The starting design is a 94-residue helical minibinder that lays helices 1, 2 and 4 against its target, a response regulatory domain-containing protein from Acidobacteriota.

Starting design: MSEEEEEEREREREFYERRWRLVRRFALSFASTRESKKELAEIFVKLRRQMDEMPPEELLEKVREVAFKFARKQGGISREEFYRELREELRLEQ

Target: MESLNVVLYHNDAGIAHALAANLSQQFPSVTLIHSSEEIRPAITKQNADVLVLDIETSRSGEVERLHQEFPALSIVCTHRLADEELWAEALNQGVSDVCMPWHADDAVRMVLRERARRAIA

Modelled complex:
Amino acid sequence: MESLNVVLYHNDAGIAHALAANLSQQFPSVTLIHSSEEIRPAITKQNADVLVLDIETSRSGEVERLHQEFPALSIVCTHRLADEELWAEALNQGVSDVCMPWHADDAVRMVLRERARRAIA
Amino acid sequence: MSEEEEEEREREREFYERRWRLVRRFALSFASTRESKKELAEIFVKLRRQMDEMPPEELLEKVREVAFKFARKQGGISREEFYRELREELRLEQ
Repeated sequence: MESLNVVLYHNDAGIAHALAANLSQQFPSVTLIHSSEEIRPAITKQNADVLVLDIETSRSGEVERLHQEFPALSIVCTHRLADEELWAEALNQGVSDVCMPWHADDAVRMVLRERARRAIA
Repeated sequence: MSEEEEEEREREREFYERRWRLVRRFALSFASTRESKKELAEIFVKLRRQMDEMPPEELLEKVREVAFKFARKQGGISREEFYRELREELRLEQ
């Protein structure tokens, strides 16, 4: 699968637009949403493969619930100040990766690589 | 210590921190299950704590080897293939 449907949410509008522009250079289907209430409808409507999600203002357990609800969805979280412990906690909740916002394109690309390895195994 | 020396040290630290995250992200691409992701997380948290006092160059070399051993455990990738793929990722970061 060379094409991905990416849904993107970030609380900061400036970061959200920069992320959307960057991701759109590599991925043809990027949907930017403007509120957290739109996340679940957008995943379904867009048939999302990847959710790029701002975790800086996320509620506890929300990402784990999203992973449980959408087990085929790859979730990449962004955080400007994530340390190793926050990264590790997110992985325990089912997140595919945590990265700085300006590295989200690299993180999504690695998710593609992981999905490709899984398909061969 | 001068401001110039502190700025150079900070730039060097950021350079190696970027490389740390890249190697970690590459290692993560071999973790296809929640259990393997949890295993990788534990490895990197311990490695981070044990290696905070190491020179950055030495830290990065150790991180690469740890990532290789993890990747081999997940799917049997050879050392040659792992490091070839990692070099390709490092070129893209530039």

Binder helices 1 and 2 gather around target Glu84, Trp87 and Leu91, while glutamates on helix 4 face target Arg109, Arg113 and Arg117. All structures and binding effects here are computed, so experiments might show something different. Each mutant is a binder variant made from and compared with the reference, the best design so far.

What do Ala31Leu, Arg34Tyr and Phe44Tyr do together? Ala31 grazes target Glu114, Arg34 pairs with target Glu64 and contacts Asn92 and Gln93, and Phe44 rests on target Trp87.

Result: The combination is predicted to be severely damaging. No reliable pose emerges, so the cause cannot be traced to one mutation.

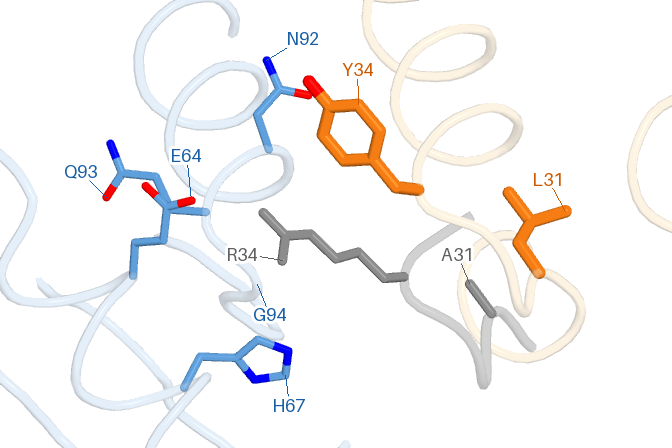
Arg34Tyr and Ala31Leu, with old side chains gray, new ones orange, and target residues including Glu64 and Asn92 blue. Throughout, dashed lines are the polar contacts of just the one model drawn; only those that persist from model to model count as bonds in the text.

Leu40 and Phe44 both lie against target Trp87. What follows from Leu40Glu and Phe44Arg?

Result: These mutations are expected to reduce affinity sharply, and the binder cannot be placed with confidence. Charged side chains probably make poor cover for a largely nonpolar indole ring.

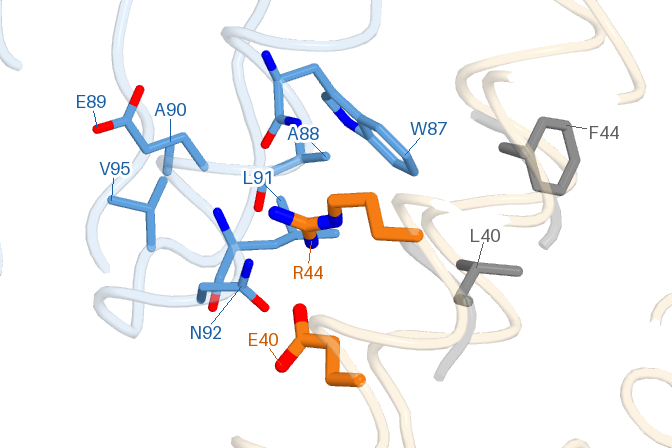
Phe44Arg and Leu40Glu with target Trp87 and Leu91.

How does the binder fare with Leu28Ala and Ser29Asn? Leu28 contacts target Leu91 and Asp97, while Ser29 touches target Met110 and hydrogen-bonds to Arg117.

Result: The pair is predicted to be tolerated, and the reference stays. In a shifted pose, Ala28 only brushes target Leu91, but Asn29 hydrogen-bonds to target Glu114 and binder Arg18 pairs with target Asp106. New polar contacts may offset the lost packing.

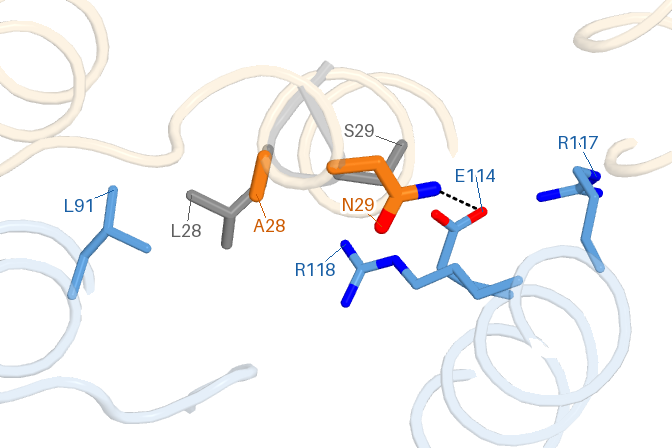
Ser29Asn and Leu28Ala with target Leu91 and Glu114.

What about Phe30His, Lys38Ser and Glu89Gly? Phe30 leans on target Arg117, Lys38 grazes target Asn92, and Glu89 forms salt bridges with target Arg109 and Arg113 while touching Met110.

Result: Much weaker binding is expected. Ser38 hydrogen-bonds to target Asn92, but His30 makes little contact and Gly89 none that lasts. Losing the salt bridges is a plausible cause, and flexible glycine may also loosen helix 4.

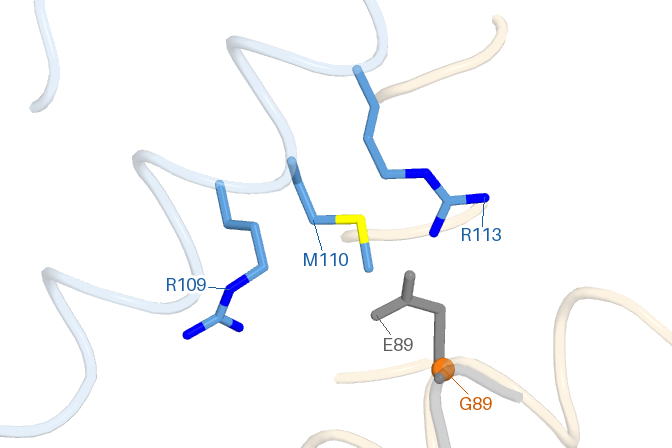
Glu89Gly with target Arg109, Met110 and Arg113.

Binder Ser29, Phe30, Glu85 and Glu89 together engage target Arg109, Met110, Arg113 and Arg117. What happens with Ser29Trp, Phe30Gln, Glu85Trp and Glu89Trp?

Result: This set is predicted to be highly damaging. The pose moves, with Trp29 against target Arg117 and Arg118 and Trp89 against target Glu114 and Arg117, while Gln30 and Trp85 disengage. Aromatic bulk seems a poor substitute for charge pairing on this basic surface.

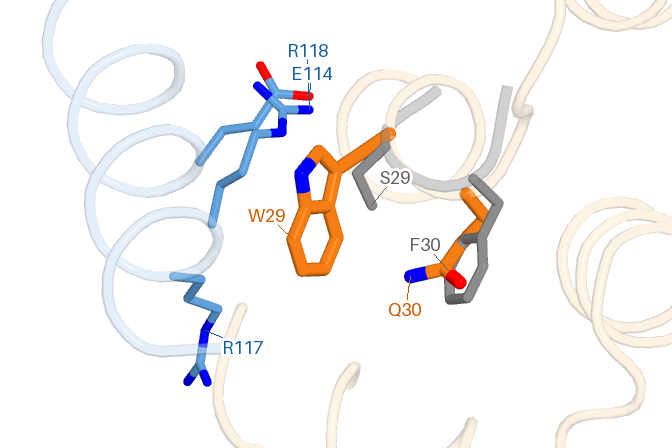
Ser29Trp and Phe30Gln with target Glu114, Arg117 and Arg118.

What is the effect of Ser29Ala and Phe44Asn, given that Ser29 hydrogen-bonds to target Arg117 and Phe44 covers target Trp87?

Result: A large reduction in affinity is expected, with no dependable pose. Since an earlier mutant tolerates replacing Ser29, suspicion falls more on exchanging the Phe44 ring for a small amide.

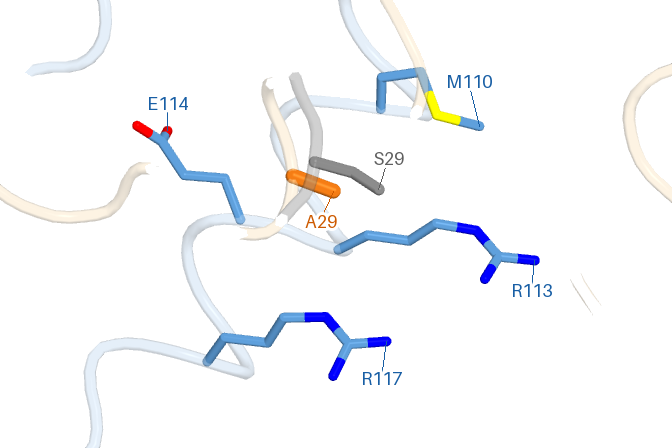
Ser29Ala with target Met110 and Arg117.

How do Arg25Glu, Leu28Tyr, Ser29Asp and Ala41Leu compare with the reference? Arg25 pairs with target Asp97, Leu28 touches target Leu91 and Asp97, Ser29 bonds to target Arg117, and Ala41 meets target Ala88 and Leu91.

Result: Predicted affinity is about unchanged, so the reference is kept. The binder shifts, and Glu25 and Asp29 hold no steady contact. Tyr28, however, hydrogen-bonds to target Asp97 and reaches Trp87, Met110, Val111 and Glu114, while Leu41 meets target Glu84, Trp87 and Ala88. The larger side chains may compensate for the lost polar contacts.

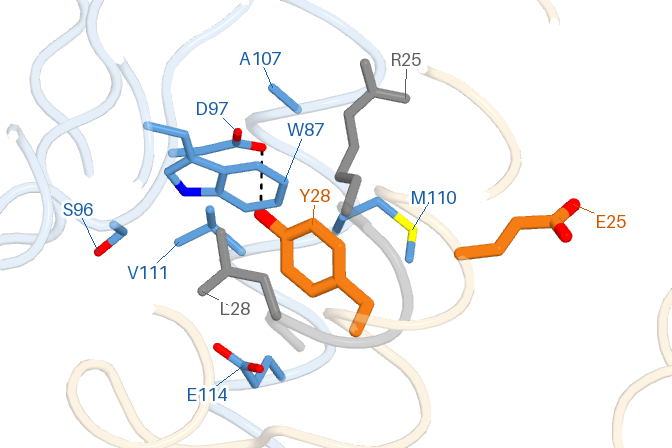
Leu28Tyr and Arg25Glu with target Trp87, Asp97 and Met110.

What comes of Ala41Val, Phe44Tyr and Arg49Gln? Ala41 sits against target Ala88 and Leu91, Phe44 against target Trp87, and Arg49 just reaches target Glu85.

Result: The trio is predicted to be strongly damaging. Val41 and Tyr44 both contact target Trp87, while Gln49 disengages and binder Lys37 and Val45 lose packing. The contacts do not fully explain so large an effect.

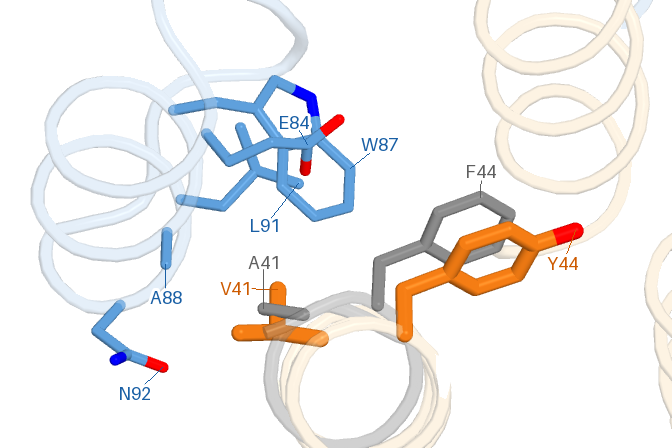
Ala41Val and Phe44Tyr with target Trp87, Ala88 and Leu91.

Where do Lys38Arg, Gln74Glu, Leu92Ala and Gln94Ala lead? Lys38 skims target Asn92 and Leu92 skims target Arg109, while neither glutamine has a lasting contact.

Result: They are expected to reduce affinity. Arg38 hydrogen-bonds to the backbone of target Asn92, and binder Arg34 leaves target Gln93. These small changes offer no clear cause.

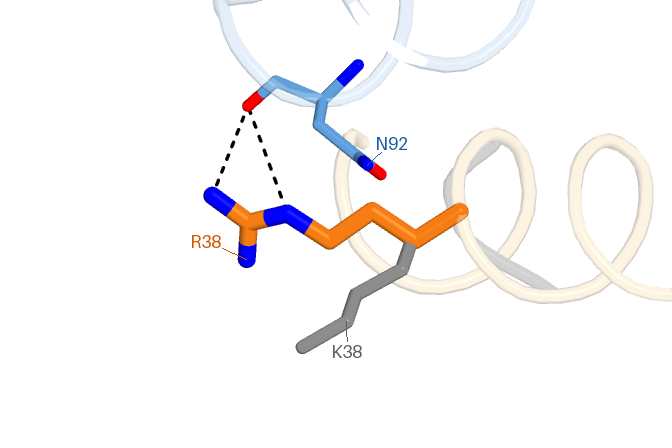
Lys38Arg with target Asn92.

What do Arg21Met, Ala31Pro, Val45Ile and Glu89Asp bring? Arg21 touches target Met100, Ala31 grazes target Glu114, Val45 meets target Glu84, and Glu89 bridges target Arg109 and Arg113.

Result: Predicted affinity falls steeply. Met21 finds target His103, Pro31 target Arg117 and Arg118, and Ile45 target Glu84 and Glu85, but Asp89 keeps only target Met110. Aspartate, one methylene shorter than glutamate, may be unable to reach the arginines, though the other mutations could contribute.

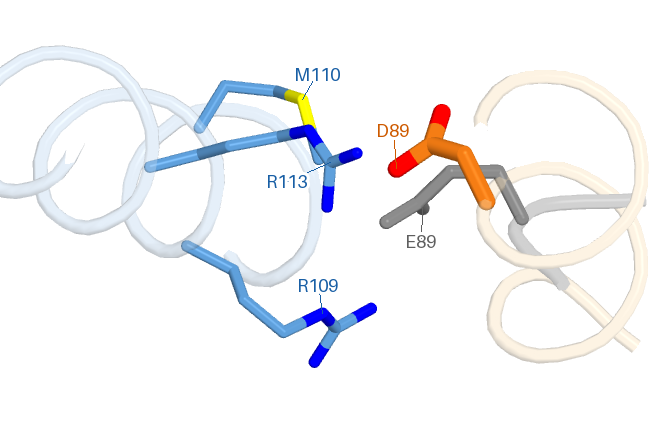
Glu89Asp with target Arg109, Met110 and Arg113.

Leu22 has no steady target contact, whereas Arg34 engages target Glu64, Asn92 and Gln93. How do Leu22Thr and Arg34Pro fare?

Result: The pair is predicted to be advantageous, and this mutant becomes the reference. Neither new residue holds onto the target, and binder Arg25 switches its salt bridge from target Asp97 to Asp106. Proline may suit the start of helix 2, but direct contacts do not explain the gain.

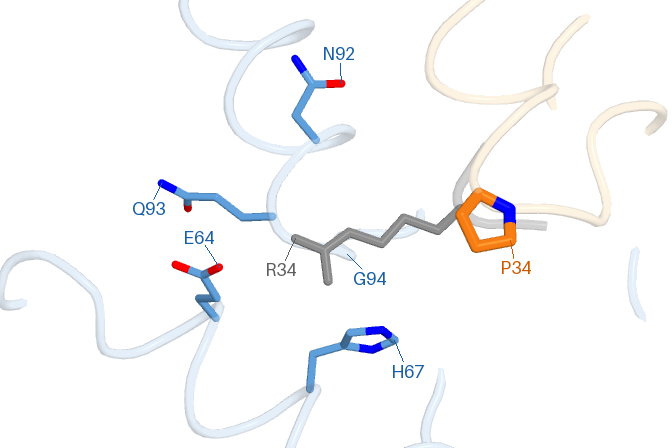
Arg34Pro with target Glu64, Asn92 and Gln93.

What happens with Phe26Glu and Phe30His? Phe26 lightly touches target Met110, Arg113 and Arg117, and Phe30 rests on that last arginine.

Result: Severe damage to binding is predicted, and no credible pose is found. The two rings may support the binder's own fold, a job that polar replacements would do less well.

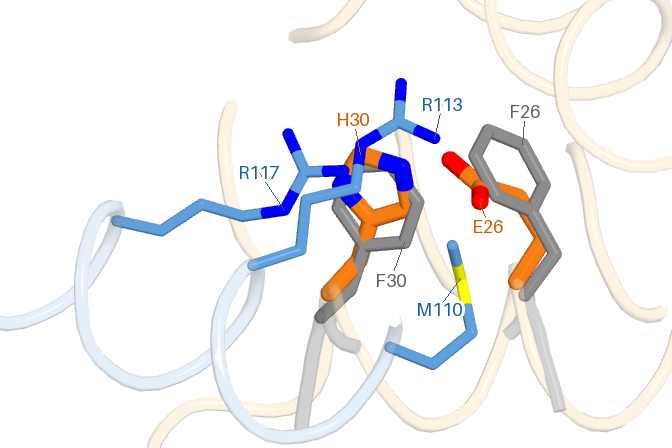
Phe26Glu and Phe30His with target Met110, Arg113 and Arg117.

How does the binder respond to Arg21Phe, Lys38Gln and Val45Ile? Arg21 lies on target Met100, Lys38 brushes target Asn92, and Val45 contacts target Glu84.

Result: These mutations are expected to enhance affinity, and all three enter the reference. Phe21 spans target Ala82 and Met100, Ile45 spans target Glu84 and Glu85, and Gln38 makes only glancing contact. Binder Arg24 gains hydrogen bonds to the backbone of target Ala82 and Val98. An aromatic ring plausibly suits the nonpolar patch, although its share is not isolated.

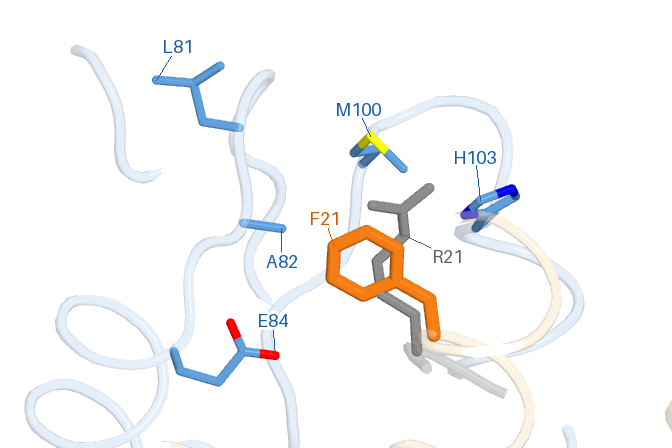
Arg21Phe with target Ala82 and Met100.

What is the outcome of Arg18Lys, Ser29Thr, Arg48Ala and Val63Ala? Ser29 contacts target Met110 and Arg117, Arg48 pairs with target Glu84, and Arg18 and Val63 have no steady target partner.

Result: Predicted to be advantageous, this set is carried into the reference. Lys18 touches target His103 and pairs with Asp106, Thr29 lies against target Met110 and Glu114, and Ala48 still touches target Glu84. Binder Arg49 gains a salt bridge to target Glu85. The new pairings may outweigh the polar contacts given up.

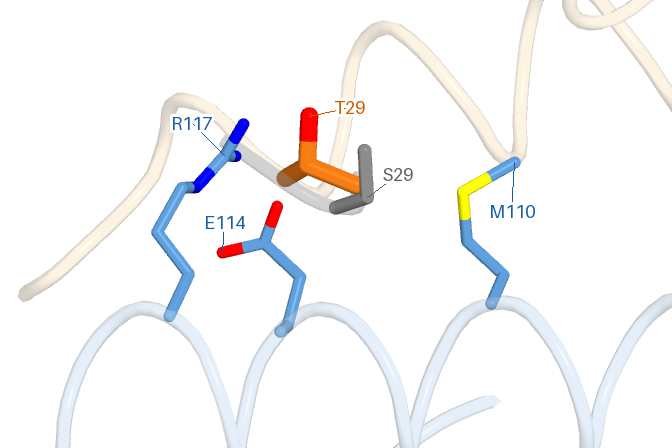
Ser29Thr with target Met110, Glu114 and Arg117.

Lys18 now engages target His103 and Asp106, and Ala31 grazes target Arg118. What do Lys18Phe and Ala31Tyr do?

Result: They are expected to reduce affinity greatly. Phe18 touches target Asp106 but cannot pair with its charge, Tyr31 finds no lasting partner, and binder Phe21 and Arg24 lose target Ala82. The missing salt bridge may contribute, as may added bulk in the loop.

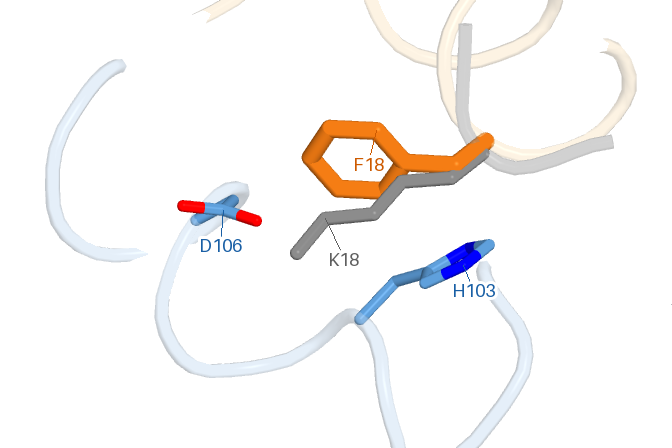
Lys18Phe with target His103 and Asp106.

What follows from Phe21Val, Arg24Lys, Arg25Val and Phe44Tyr? Phe21 covers target Ala82 and Met100; Arg24 engages target Ala82, Glu84, Trp87 and Val98; Arg25 lies along target Asp106, Ala107 and Met110; and Phe44 meets target Trp87.

Result: The combination is predicted to be very damaging and yields no trustworthy pose. Lysine probably cannot reproduce arginine's spread of hydrogen bonds, and valines offer less reach, but the four effects cannot be separated.

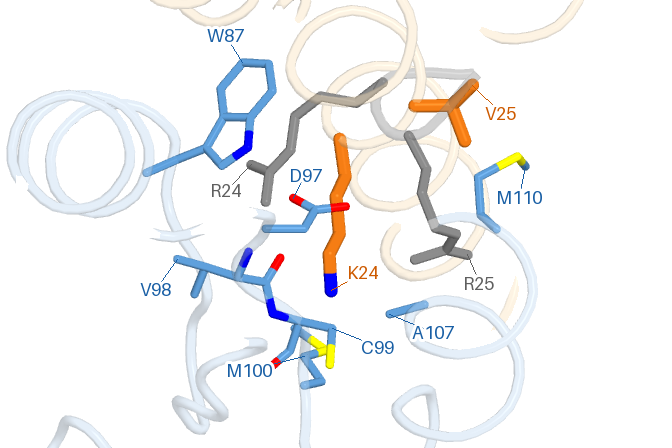
Arg24Lys and Arg25Val with target Trp87, Val98 and Met110.

How do Arg25Asn, Lys37Gln and Phe44Asn perform? Arg25 contacts target Asp106, Ala107 and Met110, Lys37 skims target Leu91, and Phe44 rests on target Trp87.

Result: Expected affinity drops markedly, and the binder's placement is uncertain. Short polar amides likely leave target Trp87 and Met110 poorly covered.

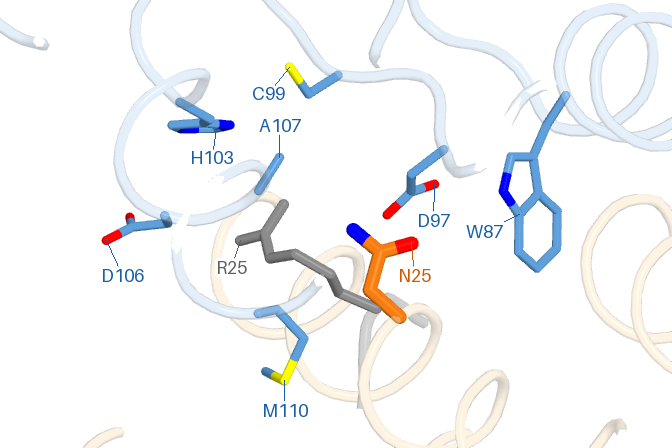
Arg25Asn with target Asp106, Ala107 and Met110.

What about Phe26Arg, Leu92Phe and Glu93Asp? Phe26 brushes target Met110, Leu92 touches target Arg109, and Glu93 pairs with that arginine while lying near target Asp106.

Result: The set is predicted to be damaging. Phe92 keeps its contact, but Arg26 sits near target Arg117, and Asp93 loses the salt bridge while staying near target Asp106. Repulsion between like charges is a likely contributor.

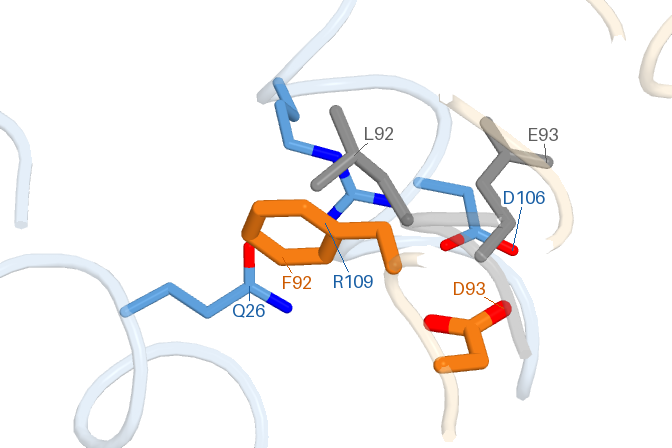
Glu93Asp and Leu92Phe with target Asp106 and Arg109.

The best design overall carries Arg18Lys, Arg21Phe, Leu22Thr, Ser29Thr, Arg34Pro, Lys38Gln, Val45Ile, Arg48Ala and Val63Ala. Together they are expected to enhance affinity greatly over the start, and the interface is modelled with confidence.

Final design: MSEEEEEEREREREFYEKRWFTVRRFALTFASTPESKQELAEIFIKLARQMDEMPPEELLEKAREVAFKFARKQGGISREEFYRELREELRLEQ

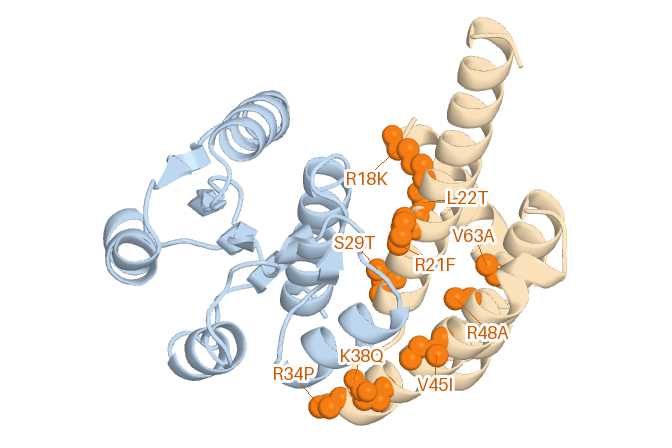
The final complex, with the target pale blue, the binder pale orange and side chains that differ from the start as orange spheres.

The predictions favor nonpolar cover for target Trp87 from binder Leu28, Leu40, Ala41 and Phe44, with Phe21 over target Ala82 and Met100. They also favor complementary charges: binder Arg24, Lys18 and Arg49 opposite target Glu84, Asp106 and Glu85 respectively, and full-length glutamates at binder positions 89 and 93 facing the target's arginines. Binder positions 28 and 29 allow more variety, sometimes with a shift in pose.

The predictions argue against shortening those glutamates, placing like charges together, or making binder Phe26 and Phe30 polar. Binder Phe44 and Glu89 deserve particular care: neither is ever mutated alone, but every mutant that replaces either is predicted to bind far more weakly.